# Fitting an antibody to a NifU C-terminal domain

This site on the NIF system FeS cluster assembly NifU C-terminal domain-containing protein poses an awkward chemical problem. It is mostly helical and rich in glycine and alanine, which offer little side chain to grip. A binder has to fit against backbone and scattered hydrophobic groups while accommodating a charged aspartate and arginine.

Target sequence: MREKVEAALQQVRPALLADGGDVQLIDVKDGVVKVKLTGACGGCPMATMTLKGGIERVLKEKVPGVKEVVAV

Starting antibody Fv: VH: QVQLVQSGAEVKKPGASVKVSCKASGYTSPASLLNWMRQAPGQGLEWMGWIIELFDMAKYADKFQGRVTFTLDTSISTAYMELSRLRSDDTAVYYCARGKSLAMYFAYWGQGTLVTVSS VL: DVVMTQSPLSLPVTLGQPASISCRSSQSLLDSNGDNFLHWYLQKPGQSPQLLIYKASNRASGVPDRFSGSGSGTDFTLKISRVEAEDVGVYYCMQSFTEPATFGQGTKLEIK

Predicted complex (target, then binder):
């Protein structure tokens, strides 16, 4: 699962990197994916909830078994 | 550099709908939030929500939930805001705006679209 | 919703003199990283708003250094060290800490 999650995250990272943001994979366990939002994407409370929801939607579509995404 | 060009002024009757377009020229990141604001005559600005290409998602301020819809046509770099069941207090200038990436501070604004709702 | 209160609402200023605009929020806009999600815009007559200051104190690209922002938490100030004719318009503060994003009522700056 971790390898498929990393591959799926690589599909969204270029758009984030272009604008000075990034998402890092921290952990994958029991269908729960932990990510860290950095740069322009980190520290923005309104954007954090949106980014978590968007990443969760992408991972659920592309990686069977993903149940939720949490931001640390 | 990004330029946002909006559609022209509209005059509508109460109960109708209006659809405002916002065309981007220049590079826009799929991770950038395109926001919509409005400004009633002689009043301040009001945030309506945003749409983002990267996640195919939209968020609406609760006040407008159920009446407003944001869409994108990425083939022509154009966003749309549709507001239904118009009332006279929907008379305002409507703006699209964006910053870099997920930033909620807007360096790029459209020129505004006046929507007048009158009987 | 977070209420943003500006003062004064009308600000007549003599050319070359300083100006100061206050913005207060009904709750703190300071995040755990020490960033304040408070931004300032100028809307010149007949124009769209333009970004002046983001995150309380950072000048947007192309904004003259006579503009400065300060404050933290709930109390913020925009200062213009020497007002020029091109500074005429309505100034708005906006918070982006809590949904919905909300704006102050505006401060109309005029040359007297």
């Amino acid at each position: 699962m971790r390898e498929k999650v990393e591959a799926a995250l690589q599909q969204v990272r270029p758009a984030l990197l272009a604008d000075g943001g990034d998402v890092q994979l921290i952990d994958v366990k029991d269908g729960v994916v932990k990510v860290k939002l950095t740069g322009a994407c980190g520290g923005c409370p309104m954007a954090t909830m949106t980014l978590k929801g968007g990443i969760e939607r992408v991972l659920k579509e592309k990686v069977p078994g993903v149940k939720e995404v949490v931001a640390v | 550099q990004v330029q946002l060009v909006q559609s022209g002024a509209e005059v509508k009757k109460p109960g109708a709908s209006v659809k405002v377009s916002c065309k981007a020229s220049g590079y826009t990141s799929p991770a950038s939030l395109l926001n919509w604001m409005r400004q009633a005559p002689g009043q301040g600005l009001e945030w309506m929500g945003w749409i983002i290409e990267l996640f195919d998602m939209a968020k609406y301020a609760d006040k407008f939930q159920g009446r407003v819809t944001f869409t994108l046509d990425t083939s022509i770099s154009t966003a749309y805001m549709e507001l239904s069941r118009l009332r006279s207090d929907d008379t305002a200038v409507y703006y699209c705006a964006r910053g870099k990436s997920l930033a909620m501070y807007f360096a790029y604004w459209g020129q505004g679209t006046l929507v007048t709702v009158s009987s | 919703d977070v209420v943003m209160t500006q003062s004064p609402l009308s600000l007549p200023v003599t050319l070359g003199q300083p100006a100061s605009i206050s913005c207060r929020s009904s709750q703190s806009l300071l995040d755990s990283n020490g960033d304040n999600f408070l931004h300032w815009y100028l809307q010149k007559p007949g124009q769209s708003p333009q970004l002046l200051i983001y995150k309380a104190s950072n000048r947007a690209s192309g904004v003259p250094d006579r503009f400065s922002g300060s404050g933290s938490g709930t109390d913020f100030t925009l200062k213009i060290s020497r007002v020029e004719a091109e500074d005429v318009g309505v100034y708005y503060c906006m918070q982006s800490f809590t949904e919905p994003a909300t704006f102050g009522q505006g401060t109309k700056l005029e040359i007297k």

All structures and binding effects described here are computed predictions, not measurements. Numbering is sequential along each chain; antibody residues carry HC or LC for heavy or light chain, and all others belong to the target.

Initially, CDR-H1 lies against target Ala15, Leu16 and Asp19, CDR-H2 covers the helix from Thr50 to Val58, and CDR-H3 and the light chain surround Cys41 through Ala47. Each candidate is made from, and compared with, the best design so far, called the parent.

## 1. HC P30T/W50S

The calculation is indifferent to HC P30T/W50S, so the parent stays. HC Thr30 trades proline's packing on Ala15 for a hydrogen bond to its backbone, which HC Ser29 loses. HC Ser50 gives up the tryptophan's contact with target Thr50, but HC Ile52 and HC Met57 now reach that residue, perhaps compensating.

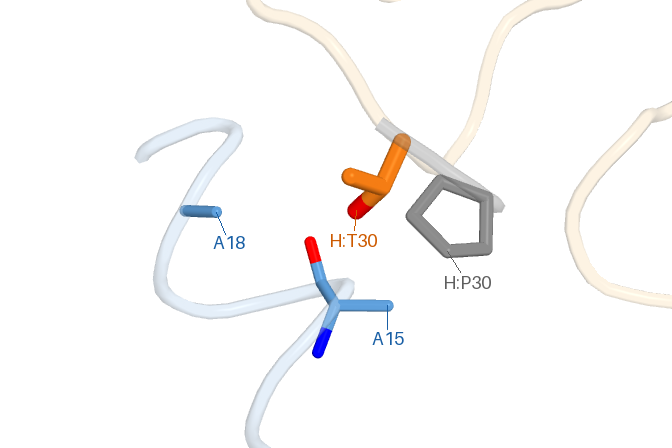
HC P30T is shown with the old side chain in gray, the new one in orange, and target Ala15 and Ala18 in blue. Dashes in these pictures mark polar contacts in a single prediction; the description keeps to bonds found in a majority of the models.

## 2. HC K100R

HC K100R is neither favored nor disfavored, and is not kept. Lysine and arginine both only graze Asp19, so the replacement preserves the positive charge without establishing a salt bridge.

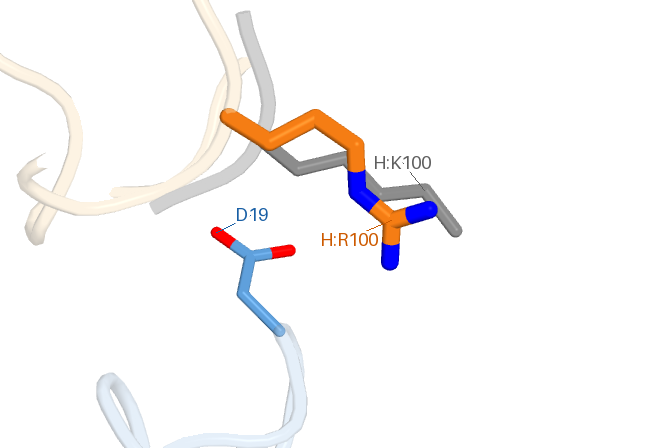
HC K100R is shown with target Asp19.

## 3. HC L54Q/D56G

HC L54Q/D56G is strongly disfavored by the calculation and is dropped. In the parent, HC Leu54 rests on Val12, Ala15 and Leu16, while the backbone of HC Asp56 hydrogen-bonds to Arg57. The candidate cannot be placed reliably on the target, leaving no new contacts to read. A polar amide may suit that hydrophobic patch poorly, and glycine may loosen the loop, but the effects cannot be separated.

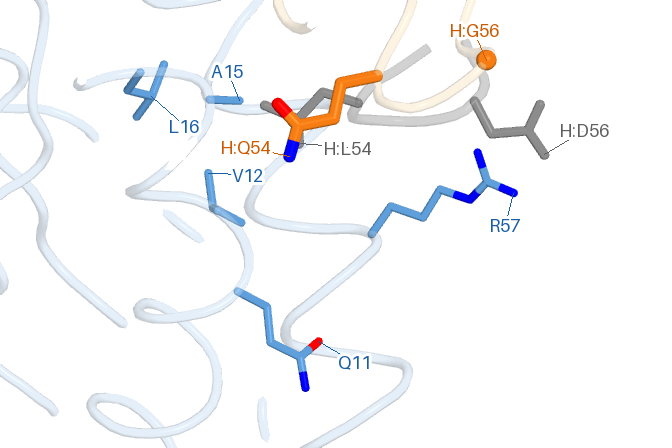
HC L54Q/D56G is shown with target Gln11, Val12, Ala15, Leu16 and Arg57.

## 4. LC T98S

With LC T98S, predicted binding is essentially unchanged and the parent stands. Either side chain lies at the fringe of Met46, so threonine's extra methyl group appears to matter little.

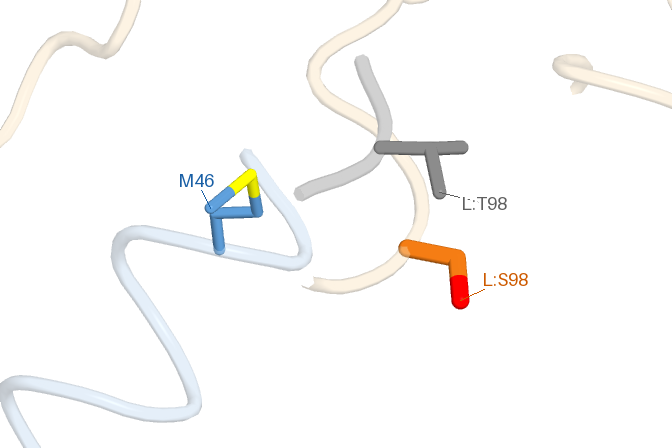
LC T98S is shown with target Met46.

## 5. HC D56S and LC D31Y

The calculation favors HC D56S with LC D31Y, and this candidate becomes the parent. Where LC Asp31 only brushed Gly43 and Pro45, the tyrosine lies against Gly43, Cys44 and Pro45, and LC Asn33 gains a hydrogen bond to the Gly43 backbone. Exposed backbone and a proline ring plausibly suit an aromatic face better than a carboxylate.

HC Ser56 makes only glancing contact with Arg57 in this model, without the earlier backbone bond. Elsewhere, HC Ser101 bonds to Asp19 through its side chain instead of its backbone, HC Ser29 loses its bond to Ala15, and HC Trp47 leaves Met46. The tyrosine offers the more visible explanation, but neither replacement is tested alone.

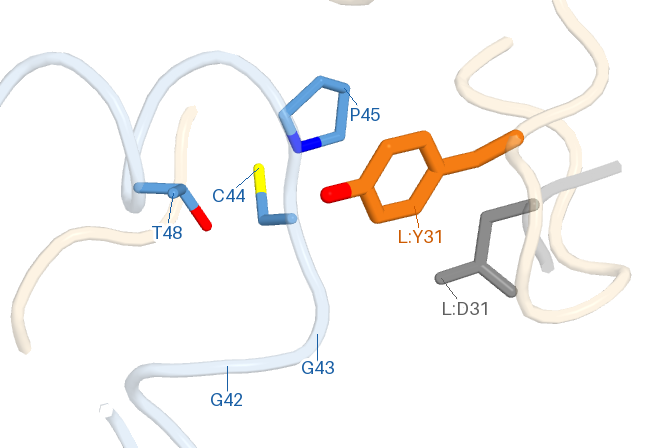
LC D31Y is shown with target Gly42, Gly43, Cys44, Pro45 and Thr48.

## 6. HC M104W

HC M104W is favored by the calculation and is carried forward. Methionine packed only against Met46, whereas tryptophan spreads across Cys44, Met46 and Ala47. Farther off, HC Phe55 picks up Val58, while HC Pro30 loses Ala15 and HC Leu54 loses Leu16. The gain belongs to this single replacement, probably because the broad, rigid indole covers surface that a narrow chain leaves open.

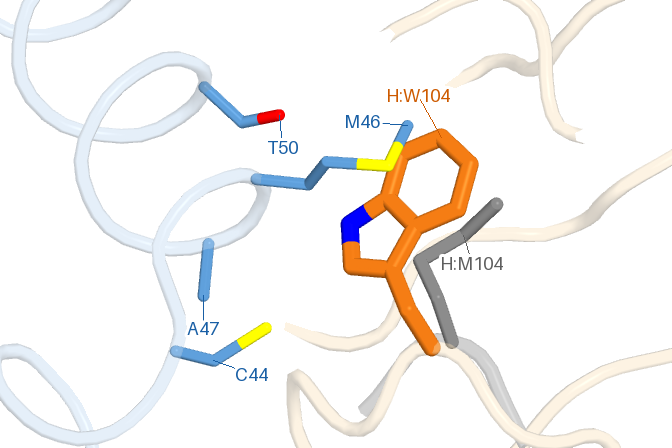
HC M104W is shown with target Cys44, Met46, Ala47 and Thr50.

## 7. HC S56Y/W104Y

HC S56Y/W104Y comes out level with the parent, which is retained. The backbone of HC Ser56 bonds to Arg57 in the current parent, but HC Tyr56 scarcely meets it. HC Tyr104 keeps Met46 and loses Cys44 and Ala47. These losses do not explain the even result, though an aromatic ring at HC 104 may preserve much of what matters.

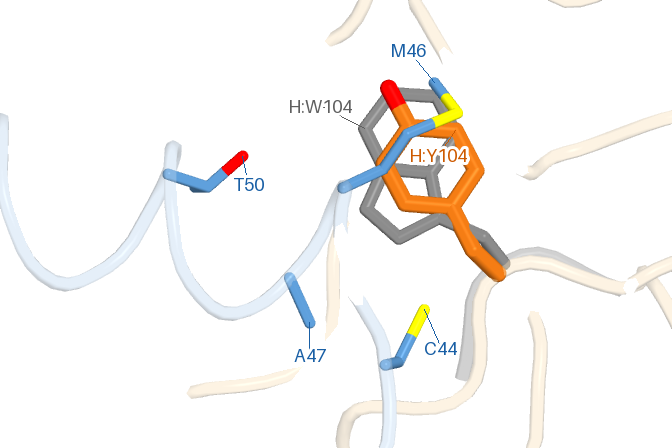
HC W104Y is shown with target Cys44, Met46, Ala47 and Thr50.

## 8. HC L102M and LC F97N

Combining HC L102M with LC F97N makes no appreciable difference to the calculation, and neither is kept. HC Met102 retains leucine's contact with Leu51 and adds Ala40 and Cys41. LC Asn97 merely skirts Pro45 and Met46, where phenylalanine sat against Pro45. A gain and a loss may cancel, or both may be small.

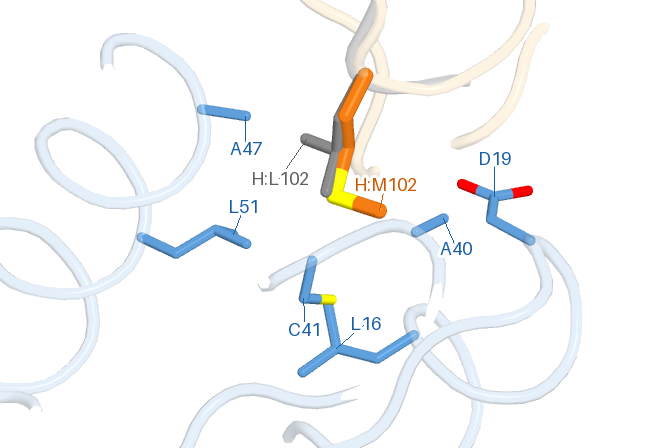
HC L102M is shown with target Leu16, Asp19, Ala40, Cys41, Ala47 and Leu51.

## 9. LC S96M

LC S96M is neutral in the calculation, so the parent remains. Methionine packs against Met46, which serine hardly reached, while HC Pro30 gains Ala15 and HC Trp104 gains Thr50. However, heavy-chain contacts with Cys44, Leu51 and Gly53 lapse, suggesting that packing is simply redistributed.

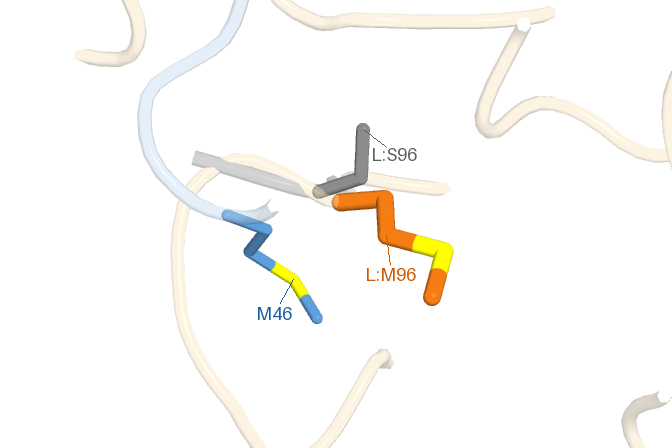
LC S96M is shown with target Met46.

## 10. HC F55L and LC S96D

The calculation disfavors HC F55L with LC S96D, and both are discarded. HC Phe55 spans Val12, Leu51, Gly54, Ile55 and Val58; leucine retains only Leu51 and Gly54, though its backbone bonds to Arg57. HC Met57 also loses Gly53, and HC Leu102 loses Leu51. LC Asp96, like the serine, stays marginal to the interface. Poorer filling around target Gly54 is a likely cost, although the new charge could contribute.

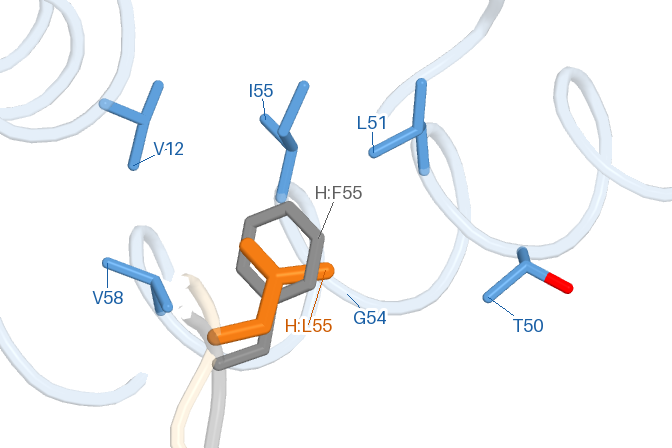
HC F55L is shown with target Val12, Thr50, Leu51, Gly54, Ile55 and Val58.

## 11. LC S96Y

LC S96Y earns no preference over the parent and is set aside. Tyrosine turns serine's slight contact with Met46 into packing, and the heavy chain gains contacts with Ala15, Leu16 and Thr50. Meanwhile HC Ser101 loses its bond to Asp19 and HC Leu102 leaves Leu51. As with methionine, extra bulk here brings no net predicted benefit.

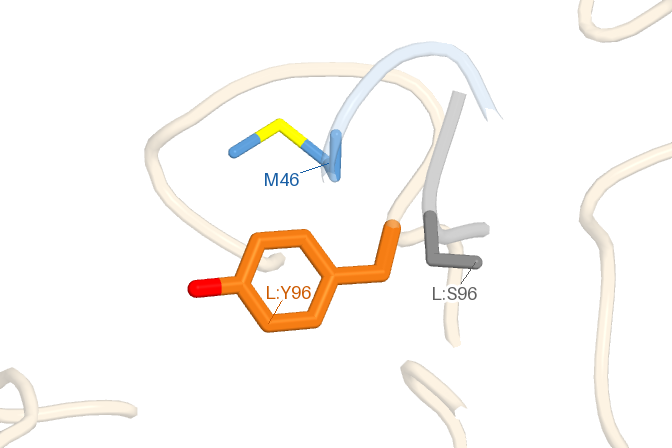
LC S96Y is shown with target Met46.

## 12. HC S29R/F55Y

HC S29R/F55Y is heavily disfavored by the calculation, leaving the parent in place. HC Arg29 bonds to the Ala18 backbone, giving up serine's bond to Asp19, and HC Ser101 loses its Asp19 bond too. HC Tyr55 makes a backbone bond to Arg57 but keeps only Val58 of phenylalanine's packing partners. Its hydroxyl may be hard to bury in that hydrophobic hollow, though the arginine may share the blame.

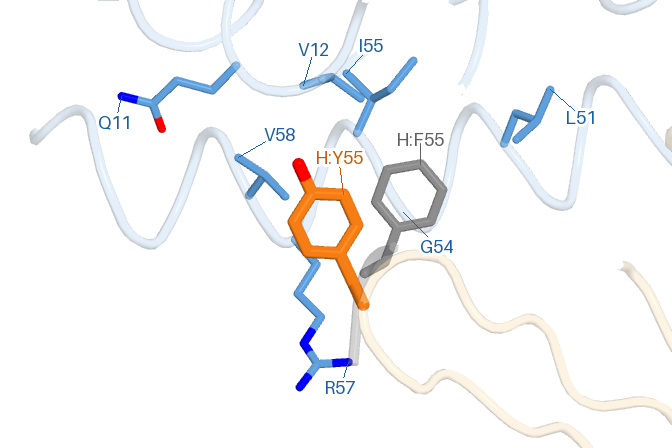
HC F55Y is shown with target residues including Val12, Leu51, Gly54, Ile55, Arg57 and Val58.

## 13. HC S101D

The calculation rates HC S101D about equal to the parent, and it is not adopted. Serine packed against and hydrogen-bonded to Asp19; aspartate has no persistent target contact, as might be expected between like charges. LC Tyr31 gains a bond to the Gly42 backbone, while HC Leu102 loses Leu51 and HC Trp104 loses Cys44. The serine's hydrogen bond appears dispensable.

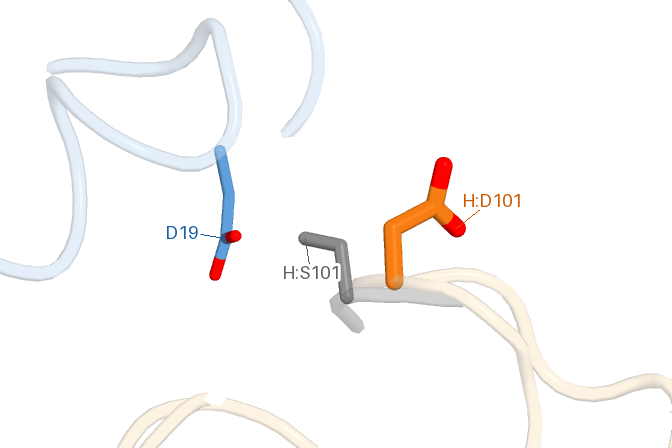
HC S101D is shown with target Asp19.

## 14. HC L33P/S101G

HC L33P/S101G is strongly favored by the calculation and becomes the parent. HC Pro33 gives up leucine's packing on Thr50, and HC Gly101 only grazes Asp19, without serine's hydrogen bond. HC Trp104 gains Thr50, while HC Leu102 loses Leu51.

The contacts do not account for so large a gain. Proline restricts the backbone and glycine permits unusual turns, so the loops may adopt their bound shapes more readily. That is an inference, and neither replacement can be credited alone.

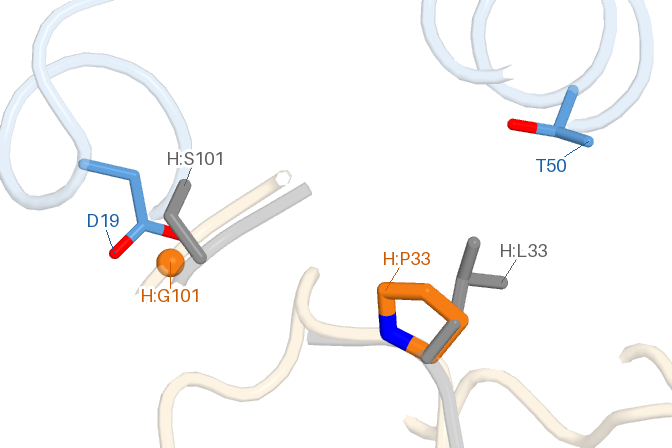
HC L33P/S101G is shown with target Asp19 and Thr50.

## 15. HC W50L/F55Q

The calculation disfavors HC W50L/F55Q by a wide margin, and the parent holds. HC Leu50 loses the tryptophan's contact with Thr50, which HC Ile52 takes up. HC Gln55 keeps the backbone bond to Arg57 and packing on Val58, but abandons Leu51, Gly54 and Ile55; HC Leu54 also loses Ala15. Since removing HC Trp50 is tolerated in candidate 1, suspicion falls mainly on exchanging the phenyl ring for a polar amide.

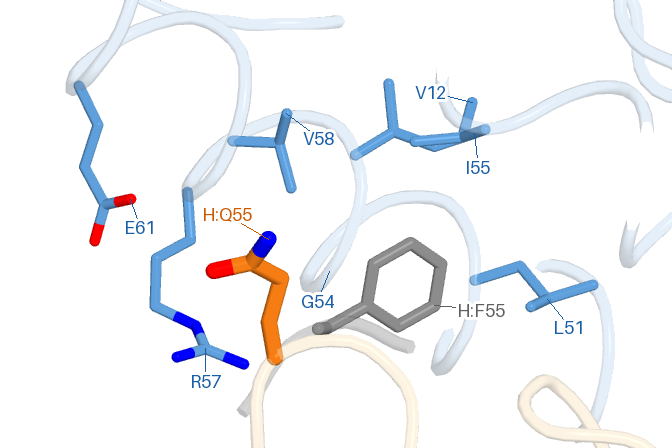
HC F55Q is shown with target residues including Leu51, Gly54, Ile55, Arg57 and Val58.

## 16. HC S29M and LC Y31F

Together, HC S29M and LC Y31F are disfavored and are not retained. HC Met29 loses serine's hydrogen bond to Asp19, whereas LC Phe31 covers Gly43, Cys44 and Pro45 just as tyrosine does. The missing bond to the carboxylate is the simpler explanation, although a role for the tyrosine hydroxyl is not excluded.

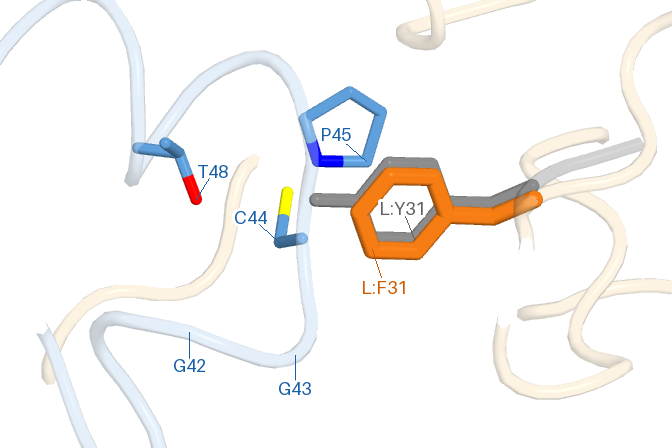
LC Y31F is shown with target Gly42, Gly43, Cys44, Pro45 and Thr48.

## 17. HC L54F/W104L

HC L54F/W104L is sharply disfavored by the calculation and is dropped. HC Phe54 meets Val12 and Ala15 as leucine did, and HC Phe55 gains Val12. HC Leu104, however, holds only Met46, losing Cys44, Ala47 and Thr50. Reduced coverage fits the earlier preference for tryptophan over methionine, though the larger residue at HC 54 may carry its own cost.

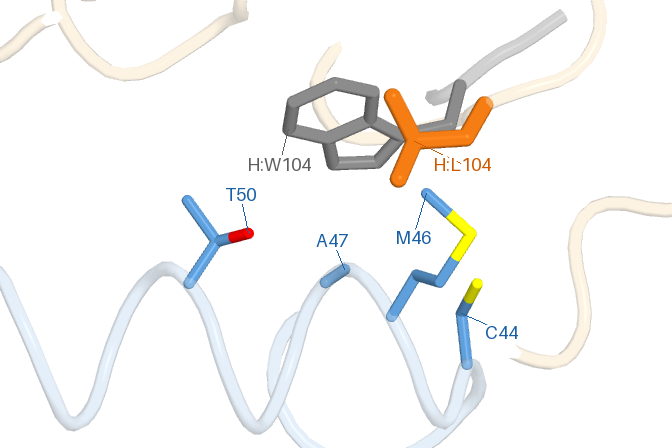
HC W104L is shown with target Cys44, Met46, Ala47 and Thr50.

## 18. HC A31L/M57Q

The calculation disfavors HC A31L/M57Q, so the parent is kept. HC Leu31 packs against Ala15 and Leu16, which alanine only approached. HC Gln57 retains Arg57 but loses methionine's contacts with Gly53 and Gly54; HC Leu54 also loses Ala15, and HC Trp104 loses Cys44. Glutamine may cover the glycine-rich helix face poorly, or the added leucine may displace its neighbors.

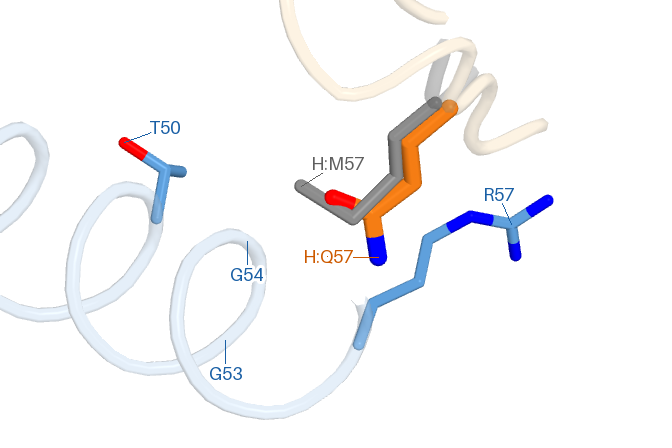
HC M57Q is shown with target Thr50, Gly53, Gly54 and Arg57.

## What this target wants from a binder

The best design is candidate 14, which carries HC L33P/D56S/S101G/M104W and LC D31Y. The calculation strongly favors it over the start, and its interface is predicted with confidence.

Final sequence: VH: QVQLVQSGAEVKKPGASVKVSCKASGYTSPASPLNWMRQAPGQGLEWMGWIIELFSMAKYADKFQGRVTFTLDTSISTAYMELSRLRSDDTAVYYCARGKGLAWYFAYWGQGTLVTVSS VL: DVVMTQSPLSLPVTLGQPASISCRSSQSLLYSNGDNFLHWYLQKPGQSPQLLIYKASNRASGVPDRFSGSGSGTDFTLKISRVEAEDVGVYYCMQSFTEPATFGQGTKLEIK

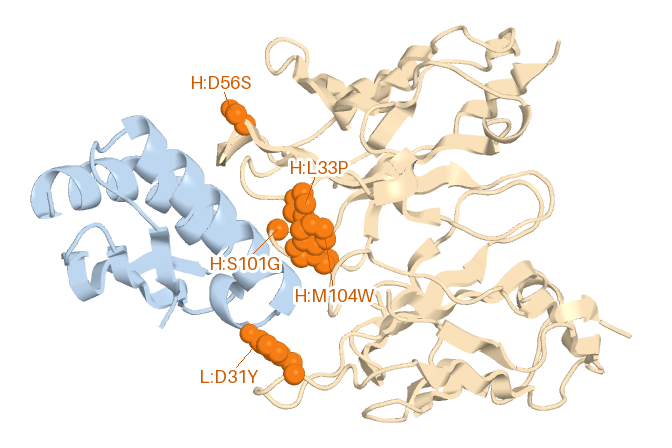
The whole final complex shows the target in pale blue and the binder in pale orange, with side chains that differ from the start as orange spheres.

The predictions favor aromatic faces laid over the target's small and hydrophobic residues: HC Phe55 against Leu51, Gly54, Ile55 and Val58, HC Trp104 across Cys44, Met46, Ala47 and Thr50, and LC Tyr31 over Gly43 through Pro45. Of these, only the tryptophan's benefit is isolated. Around them, the preferred design keeps nonpolar HC Leu54 on Val12 and Ala15, and HC Met57 on Gly53 and Gly54.

The favored polar contacts use uncharged groups: HC Ser29 to Asp19, CDR-H2 backbone to Arg57, and LC Asn33 to the Gly43 backbone. HC Pro33 and HC Gly101 are strongly favored as a pair, possibly for loop shape.

Extra bulk at LC 96 brings no predicted gain. With the caution that every disfavored candidate carries paired replacements, the predictions argue against a smaller or more polar residue at HC 55, glutamine at HC 54 or HC 57, leucine at HC 104, and long side chains at HC 29 that give up the bond to Asp19.